Engineer: The target is triosephosphate isomerase, an enzyme of glycolysis, and the binder is a 64-residue minibinder.

Target sequence: MKPLLVINFKSYETSFGENAIAIAKASEKVEKETNVKIILAVPFTEIYRIASSTNVDVFAQHVDTLQPGAGTGYTIAEMIKDAGAKGSILNHSEHRLRIDEIEEAIKRLKQNNLKSLVCANTPSATASVSLLGSDIVAMEPPELIGSGISVSKAKPELITQTISKVKALNVKIPILVGAGITNKEDCKKSIELGADGVLLSSVVMKSKDFYKTILDLAEGLIKT

Starting binder: MDELFEELYEIFRSNDDFKLDKEEFKELFKLFKRYFIKNGFDITDEEQAEIFKELFLDFVNEDR

Folding the sequences together gives this model.
């Protein structure tokens, strides 16, 4: 199984427009040059533009659960599929959902042949959401998000506890870790602790050289 | 089963943050229980019931 590198664009100045395309093209190049699978979680406005310009897999950062119909201001699974997305993040700490909304969003994504990446804040919460039938889970302690201090360095036990709890439930899906990842060594440590990949943002979105940064992170995820 | 729900609701209600009414909490309990069982667990087994309590309360508190 290839390690996963998920780049969450969030809403930085680089998350849209020409810089978003540049990050996507750099990601496509790194994916071709390494044994790492890259997923870009991008703003709704960028899904079509990036998906039509590159071969890298694109996710939405959220999806609403409504069926097609009335729903001014909502973005639903059919819309992101039509734009070329392959899935969506759900329940990121910056946009949390209730458990019933998570369950419904997973179902709606599956009905559209889209993947779900569900985020949670703790090992127990990650194990809980893994039972809901998601394709991927990510554990990100909110106190470390944006801190510059990687979960693999500050609280490595959260990584090992998450993996242990999900495995104890006999759920066999990729487990990502995130929060505070800034370099190749953070990625390497996360893999050594048993994660299947990482979820990260500012290290790429604020970088001066997208290709070099993404390549460096990807190389950290490769087992040696 | 009703005993597990009432136990969990009392623990939840003792929290300073009452963001769910009892009926909402009950619906979430039923949803999570359904998936717990669907994944092959037996909520009547004492050890597995403790796993259920930990996972459900932690997740409900995270949501709210």
């Amino acid at each position: 199984m290839k390690p996963l590198l998920v780049i969450n664009f969030k809403s930085y100045e680089t998350s849209f427009g020409e810089n978003a395309i540049a990050i996507a093209k750099a990601s496509e190049k790194v994916e071709k040059e390494t044994n790492v699978k890259i997923i870009l979680a991008v703003p709704f406005t960028e899904i079509y533009r990036i998906a039509s310009s590159t071969n890298v897999d694109v996710f939405a950062q959220h999806v609403d659960t409504l069926q097609p119909g009335a729903g001014t201001g909502y973005t639903i699974a059919e819309m992101i599929k039509d734009a070329g997305a392959k899935g969506s993040i759900l329940n990121h700490s910056e946009h949390r959902l209730r458990i019933d909304e998570i369950e419904e969003a997973i179902k709606r994504l599956k009905q559209n042949n889209l993947k779900s990446l569900v985020c949670a804040n703790t090992p127990s919460a990650t194990a809980s959401v893994s039972l809901l039938g998601s394709d991927i889970v990510a554990m990100e302690p909110p106190e470390l998000i944006g801190s510059g201090i990687s979960v693999s360095k500050a609280k490595p036990e959260l990584i090992t506890q998450t993996i242990s709890k999900v495995k104890a439930l006999n759920v066999k899906i990729p487990i990502l870790v995130g929060a505070g990842i800034t370099n190749k060594e953070d990625c390497k440590k996360s893999i050594e602790l048993g994660a299947d990949g990482v979820l990260l943002s500012s290290v790429v979105m604020k970088s001066k050289d997208f290709y070099k940064t993404i390549l460096d992170l990807a190389e950290g995820l490769i087992k040696t | 089963m009703d005993e597990l729900f009432e136990e969990l609701y009392e623990i939840f209600r003792s929290n300073d943050d009452f963001k769910l009414d009892k009926e909402e909490f009950k619906e979430l309990f039923k949803l999570f229980k359904r998936y717990f069982i669907k994944n092959g667990f037996d909520i009547t087994d004492e050890e597995q019931a403790e796993i259920f309590k930990e996972l459900f309360l932690d997740f409900v508190n995270e949501d709210r």

What does the site look like?

Analyst: It is mostly helical. The target offers hydrophobic Ile99, Val129, Leu131, Leu132 and Leu169, polar Asn121, Ser124 and Ser128, and charged Arg98, Asp100, Glu103 and Lys165. The binder meets them mainly with its second and third helices. All structures and outcomes here are computed, and none comes from an experiment.

Engineer: So residues numbered up to 64 are the binder's, and higher ones the target's. Each candidate is compared with the reference, the best design so far. What about L31T? Leu31, in the second helix, rests against Asp100 and Glu103.

Analyst: Predicted binding is weaker, and the candidate has no reliable placement on the target. Threonine is shorter and less suited to helices, which may cost support that this design needs.

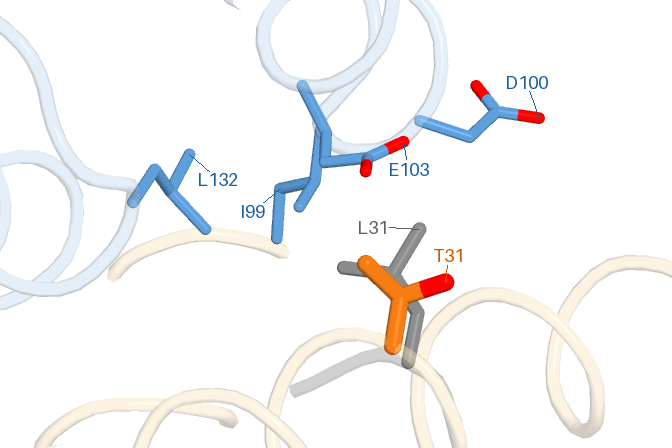
L31T near target Ile99, Asp100 and Glu103, with the old side chain gray, the new one orange and target residues blue. Each close-up shows one of several predicted models, with close polar atoms joined by dashes; the text counts only contacts that most of the models share.

Engineer: And E62Q? Glu62, in the third helix, touches and hydrogen-bonds to Arg96 and Asn121.

Analyst: Predicted affinity rises, so this becomes the reference. Gln62 still bonds to Asn121, but the Arg96 contacts go, as does Asp63's bond to the Ile99 backbone. The contacts don't explain the gain, though a neutral amide may be easier to bury than a charge.

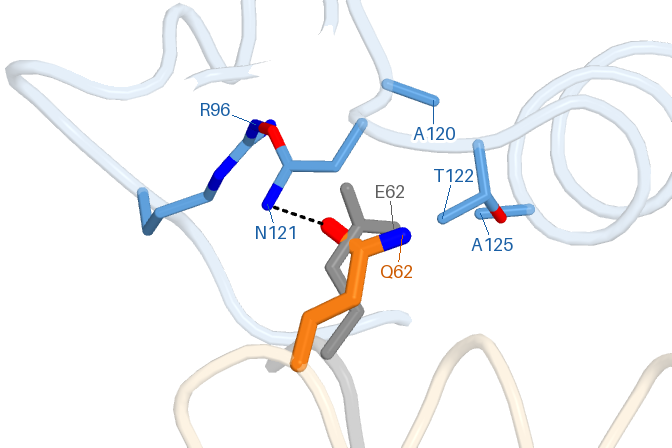
E62Q beside target Arg96, Asn121 and Thr122.

Engineer: Take L20I+L31K+Y35M+F56I. Leu20, in a loop, grazes Arg98, and Leu31 meets Asp100 and Glu103. Tyr35 bonds to Glu103 and leans on Leu132, while Phe56 lies against Ile99.

Analyst: It is a much poorer predicted binder, with no dependable pose. Methionine cannot make tyrosine's hydrogen bond, but any of these edits could be responsible.

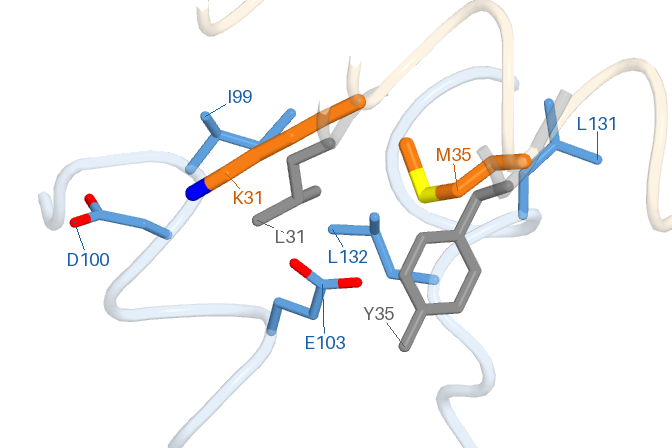
Y35M and L31K near target Asp100, Glu103 and Leu132.

Engineer: What does F59L do? Phe59, in the third helix, sits among Ile99, Ile102, Ala125, Ser128 and Val129.

Analyst: The modelled interaction gets stronger, and the edit stays. Leu59 keeps Ile99, Ser128 and Val129, and Leu28 now reaches Arg98. A smaller hydrophobic side chain probably lets the helices settle more comfortably.

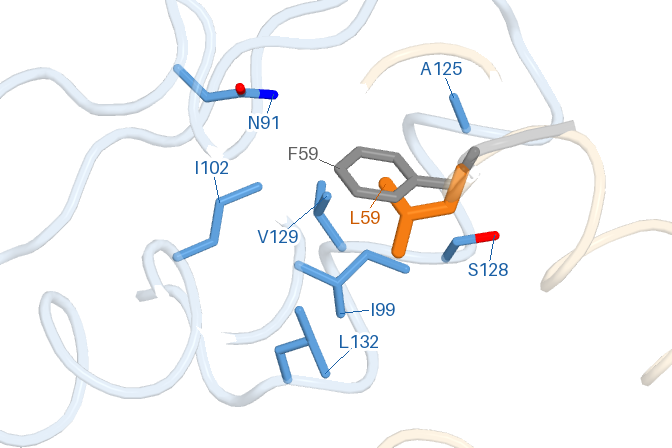
F59L among target Ile99, Ile102, Ser128 and Val129.

Engineer: Consider F41I+E54D+Q62F. Phe41, in a loop, touches Leu169. Glu54 bonds to Ser124 and forms a salt bridge with Lys165. Gln62 bonds to the Asn121 backbone and touches Ala125.

Analyst: Predicted affinity falls sharply, and the binding mode is uncertain. Aspartate may be too short for Glu54's partners, and phenylalanine has no side-chain hydrogen bond to offer, but the effects cannot be separated.

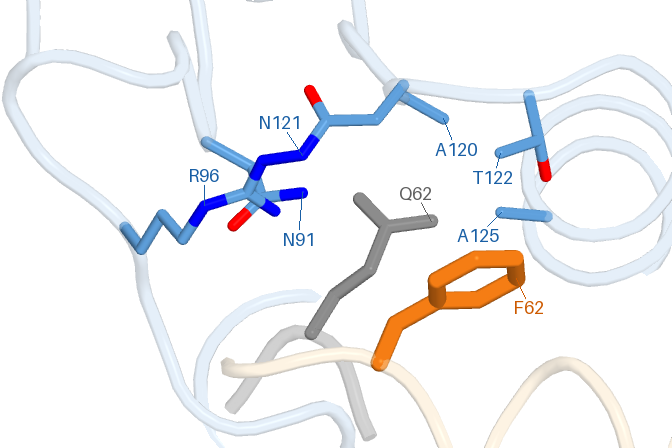
Q62F near target Asn121, Thr122 and Ala125.

Engineer: How about L59K, where leucine nestles against Ile99, Ser128 and Val129?

Analyst: Predicted binding is far weaker, with no convincing pose. The likely cause is a charge placed in a largely hydrophobic hollow, with nothing to compensate for lost water.

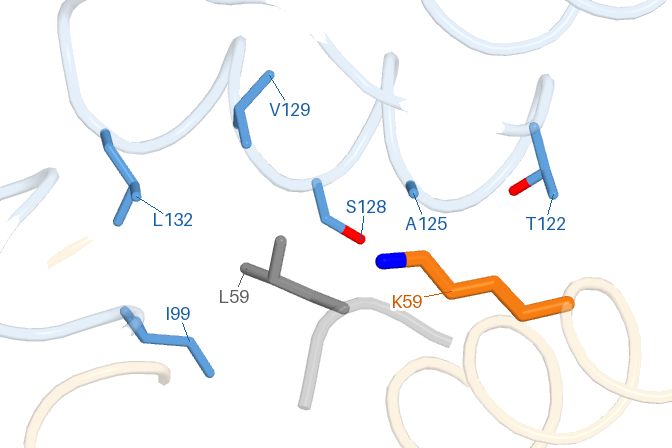
L59K overlaid on the reference pose, near target Ile99, Ser128 and Val129.

Engineer: And L31R+N39D+L59F? Leu31 lies on Asp100 and Glu103, Asn39 bonds to the Leu131 backbone, and Leu59 fills that hollow.

Analyst: This is a far poorer predicted binder, and its placement is unresolved. The starting design accommodates Phe59, so the other edits are suspect. Aspartate, for instance, cannot donate a hydrogen bond to a backbone carbonyl as asparagine can.

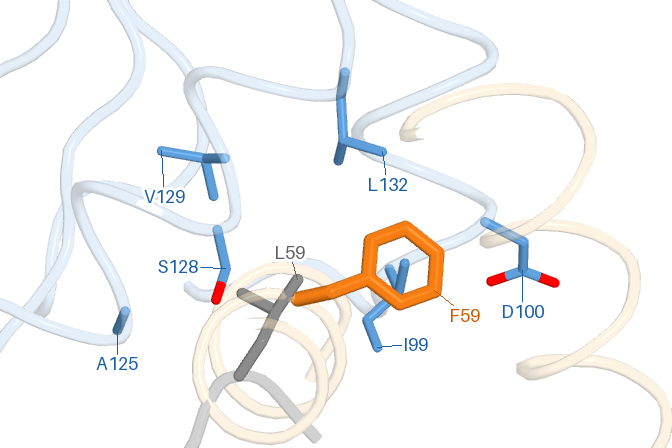
L59F overlaid on the reference pose, near target Ile99, Ala125 and Val129.

Engineer: What happens with F56N? Phe56, in the third helix, touches only Ile99.

Analyst: The modelled interaction gets much weaker, and no trustworthy pose emerges. A small polar residue presumably covers Ile99 badly, and the ring may also support the binder's own core.

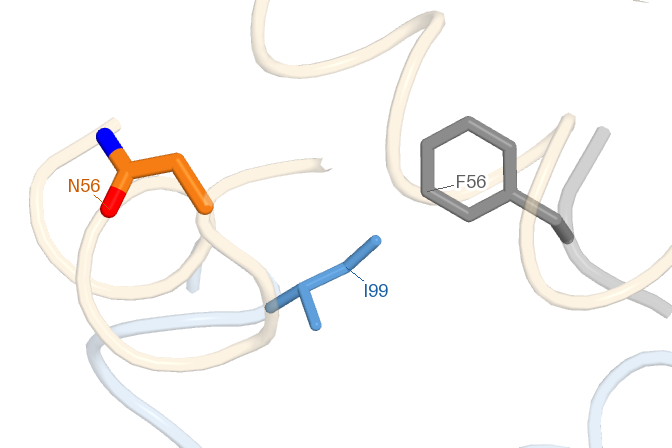
F56N overlaid on the reference pose, beside target Ile99.

Engineer: Take Y35M+I51Y+L55Y+F56T. Tyr35 engages Glu103 and Leu132, Ile51 brushes Leu169, and Phe56 covers Ile99. Leu55 contacts Ser124 and Leu169, its backbone bonding to Ser128.

Analyst: Predicted affinity drops steeply, leaving the pose in doubt. The new tyrosines may crowd the surface near Leu169, while threonine removes another large hydrophobic side chain at 56. Neither explanation is isolated.

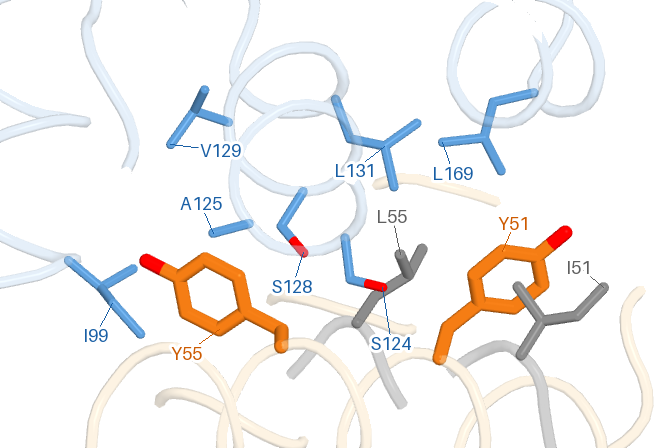
L55Y and I51Y overlaid on the reference pose, near target Ser124, Ser128 and Leu169.

Engineer: What of L31I+F32Y+L55F+L59R? Leu31 meets Asp100 and Glu103, Phe32 meets Ser128 and Leu131, Leu55 meets Ser124 and Leu169, and Leu59 occupies the hollow.

Analyst: Predicted binding is much weaker, without a settled pose. Arginine at 59 plausibly repeats lysine's buried-charge problem, though the other edits may contribute.

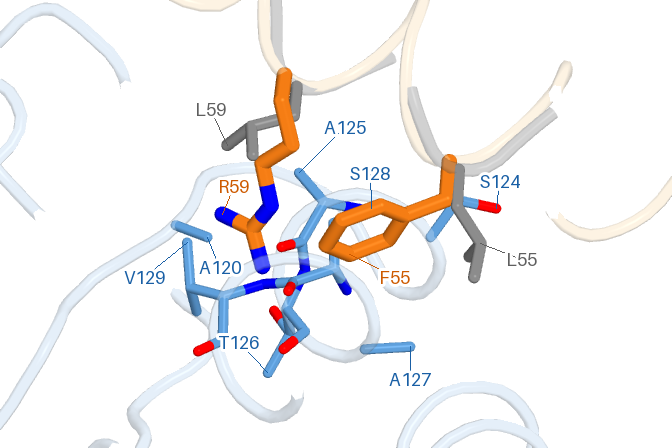
L59R and L55F overlaid on the reference pose, near target Ser124, Ser128 and Val129.

Engineer: And L20W+L31R+L55Y? Leu20 now rests on Arg98, Leu31 on Asp100 and Glu103, and Leu55 on Ser124 and Leu169.

Analyst: The candidate is a much poorer predicted binder and cannot be placed with confidence. Every replacement is bulkier, so crowding is plausible. Putting arginine near the target's acids does not rescue the combination.

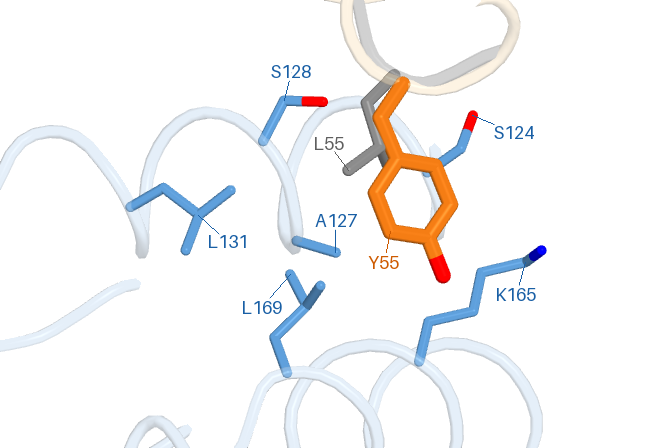
L55Y near target Ser124, Ser128 and Leu169.

Engineer: How does L20K+E54Y+L59Y fare? Leu20 touches Arg98, Glu54 pairs with Ser124 and Lys165, and Leu59 lies against Ile99, Ser128 and Val129.

Analyst: Predicted affinity falls a long way, and no clear pose remains. Lysine could repel Arg98, Tyr54 cannot form the salt bridge, and Tyr59 brings a hydroxyl to the hollow. Any could matter.

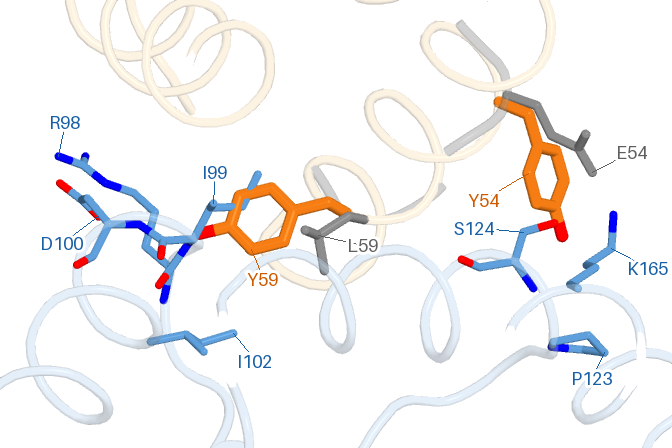
L59Y and E54Y overlaid on the reference pose, near target Ile99, Ser124 and Lys165.

Engineer: Consider L20W+F32G+L55Q. Leu20 contacts Arg98, Phe32 covers Ser128 and Leu131, and Leu55 spans Ser124 and Leu169.

Analyst: The modelled interaction gets far weaker, with no reliable arrangement. Glycine removes the ring and tends to loosen helices, while glutamine makes a hydrophobic contact polar. Together they probably undermine the packing.

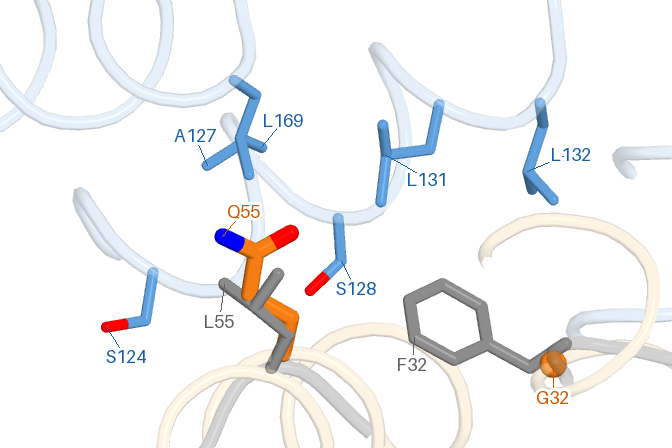
L55Q and F32G overlaid on the reference pose, near target Ser128, Leu131 and Leu169.

Engineer: What about Y35I? Tyr35, in the second helix, bonds to Glu103 and lies against it and Leu132.

Analyst: Predicted binding is weaker. Ile35 touches Glu103, Leu131 and Leu132 but cannot make the hydrogen bond. Leu28 also loses Arg98, Phe32 loses Leu131, and Asp58 loses its bond to the Ala125 backbone. Hydrophobic contact seems a poor substitute for a donor here.

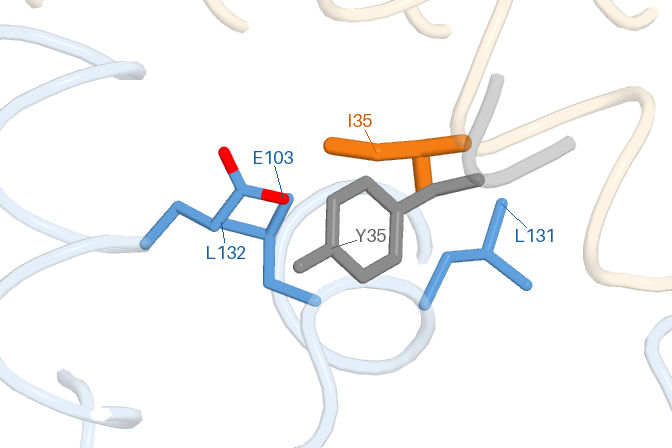
Y35I beside target Glu103, Leu131 and Leu132.

Engineer: Take E27I+L28Q+L31T, all in the second helix. Glu27 has no lasting target contact, Leu28 lies over Arg98, Ile99 and Asp100, and Leu31 touches Asp100 and Glu103.

Analyst: It is a better predicted binder, and the whole set carries forward. Ile27 rests on Asp100, and Thr31 on Ile99 and Glu103. Gln28 keeps leucine's contacts and adds hydrogen bonds to the Ile99 and Asp100 backbone and the Asp100 side chain. Those bonds may anchor the helix, and losing Glu27 may ease repulsion, but no edit earns the credit alone. L31T by itself lowered predicted affinity earlier, so its surroundings seem to matter.

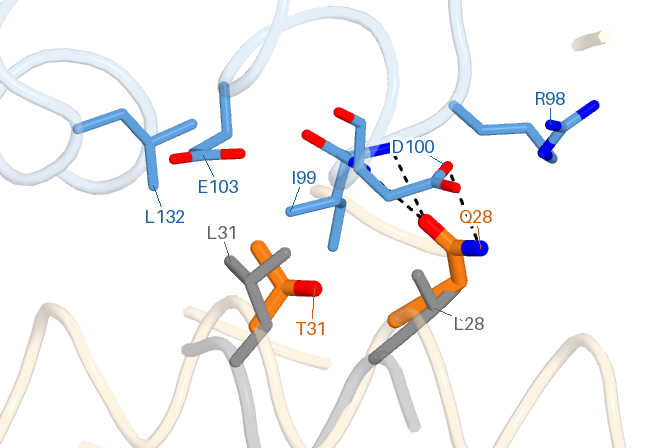
L28Q and L31T near target Arg98, Ile99, Asp100 and Glu103.

Engineer: And Y35N? Tyr35 currently bonds to Glu103 and touches Leu131 and Leu132.

Analyst: Predicted affinity rises, giving a new reference. Asn35 keeps the Glu103 bond and the Leu132 contact with much less bulk. Set beside isoleucine's result, this suggests that the donor matters more than the ring, although the two edits are made in different references.

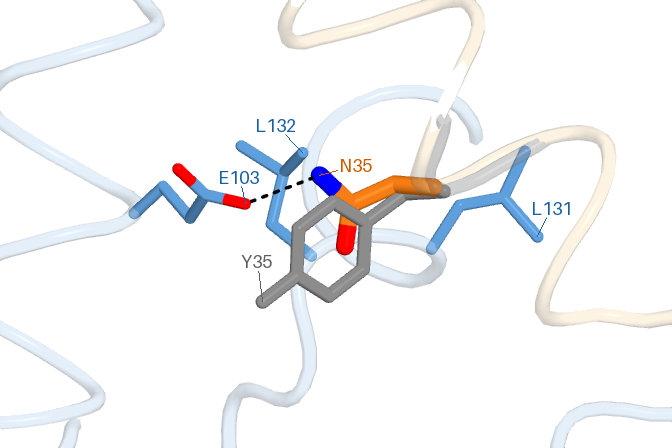
Y35N beside target Glu103, Leu131 and Leu132.

Engineer: What does E46P do? Glu46, in the third helix, has no steady partner on the target.

Analyst: Predicted binding is essentially unchanged, so the reference keeps Glu46. Proline makes no lasting contact either, and is probably tolerated because it sits near the start of the helix.

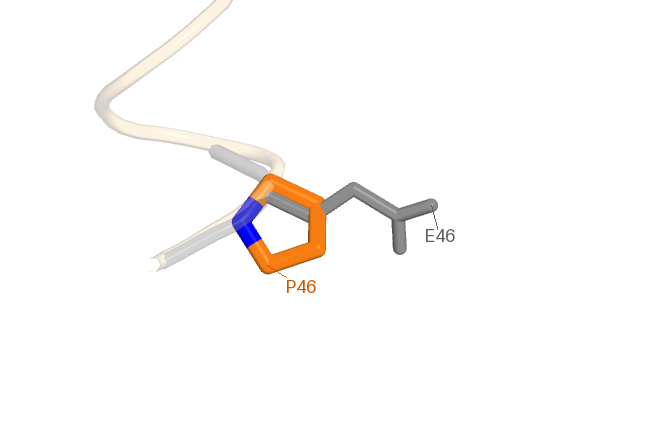
E46P, with no target residue close enough to draw.

Engineer: How about F12Y+L20H+F41L+D63S? Phe12, in the first helix, stays clear of the target. In the loops, Leu20 grazes Arg98, Phe41 touches Leu169, and Asp63 rests on Arg98.

Analyst: The modelled interaction gets stronger, and these edits are kept. Tyr12 remains off the interface, His20 lies against Arg98, Leu41 shifts to Leu131, and Ser63 only brushes Leu97, Arg98 and Ile99. Gln62 gains a bond to Thr122, while Arg64 gains contact with Arg96 and a backbone bond to Leu97. The binder's tail may sit better, though the responsible edit is unknown.

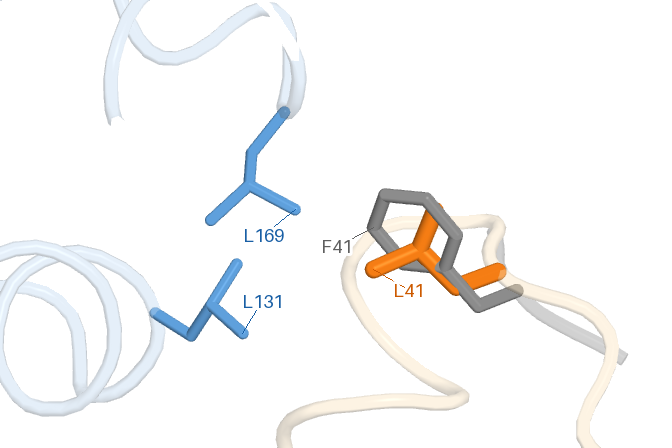
F41L near target Leu131 and Leu169.

Engineer: Which design comes out best overall?

Analyst: That last one. It is a far better predicted binder than the start, with a confidently modelled interface.

Final binder: MDELFEELYEIYRSNDDFKHDKEEFKIQFKTFKRNFIKNGLDITDEEQAEIFKELFLDLVNQSR

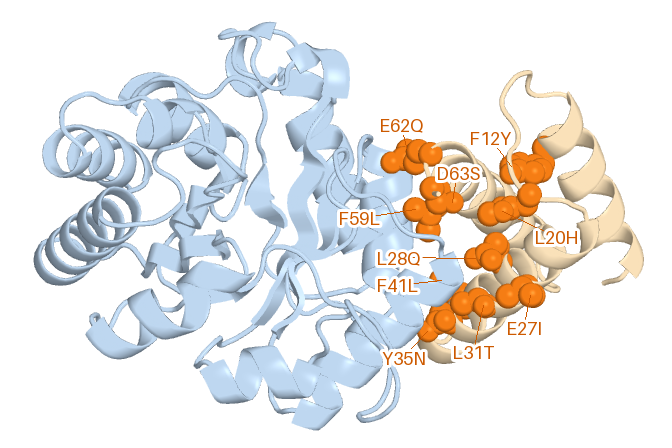
The final complex, with the target pale blue, the binder pale orange and side chains that differ from the start as orange spheres.

Engineer: So what does this target want from a binder?

Analyst: The predictions favor a hydrophobic center with polar partners around it. Leucine at 59 suits the hollow by Ile99 and Val129 better than phenylalanine, and Phe56 covers Ile99. Phe32 and Leu55 pack by Ser128, Leu131 and Leu169, though they are changed only alongside other edits.

Around that center, the predictions favor neutral amides: Gln62 at Asn121, Asn35 at Glu103, and Gln28, together with Ile27 and Thr31, at Ile99 and Asp100. The final model also has Asn39 bonded to the Leu131 backbone, and salt bridges from Glu54 to Lys165, Arg34 to Glu103 and Arg64 to Glu101.

They argue against a positive charge at 59, a small polar residue at 56, losing the donor at 35, and threonine at 31 without its accompanying edits. Aromatic rings at 55 and positive charges at 31 appear only in combinations with much weaker predicted binding, so they warrant caution.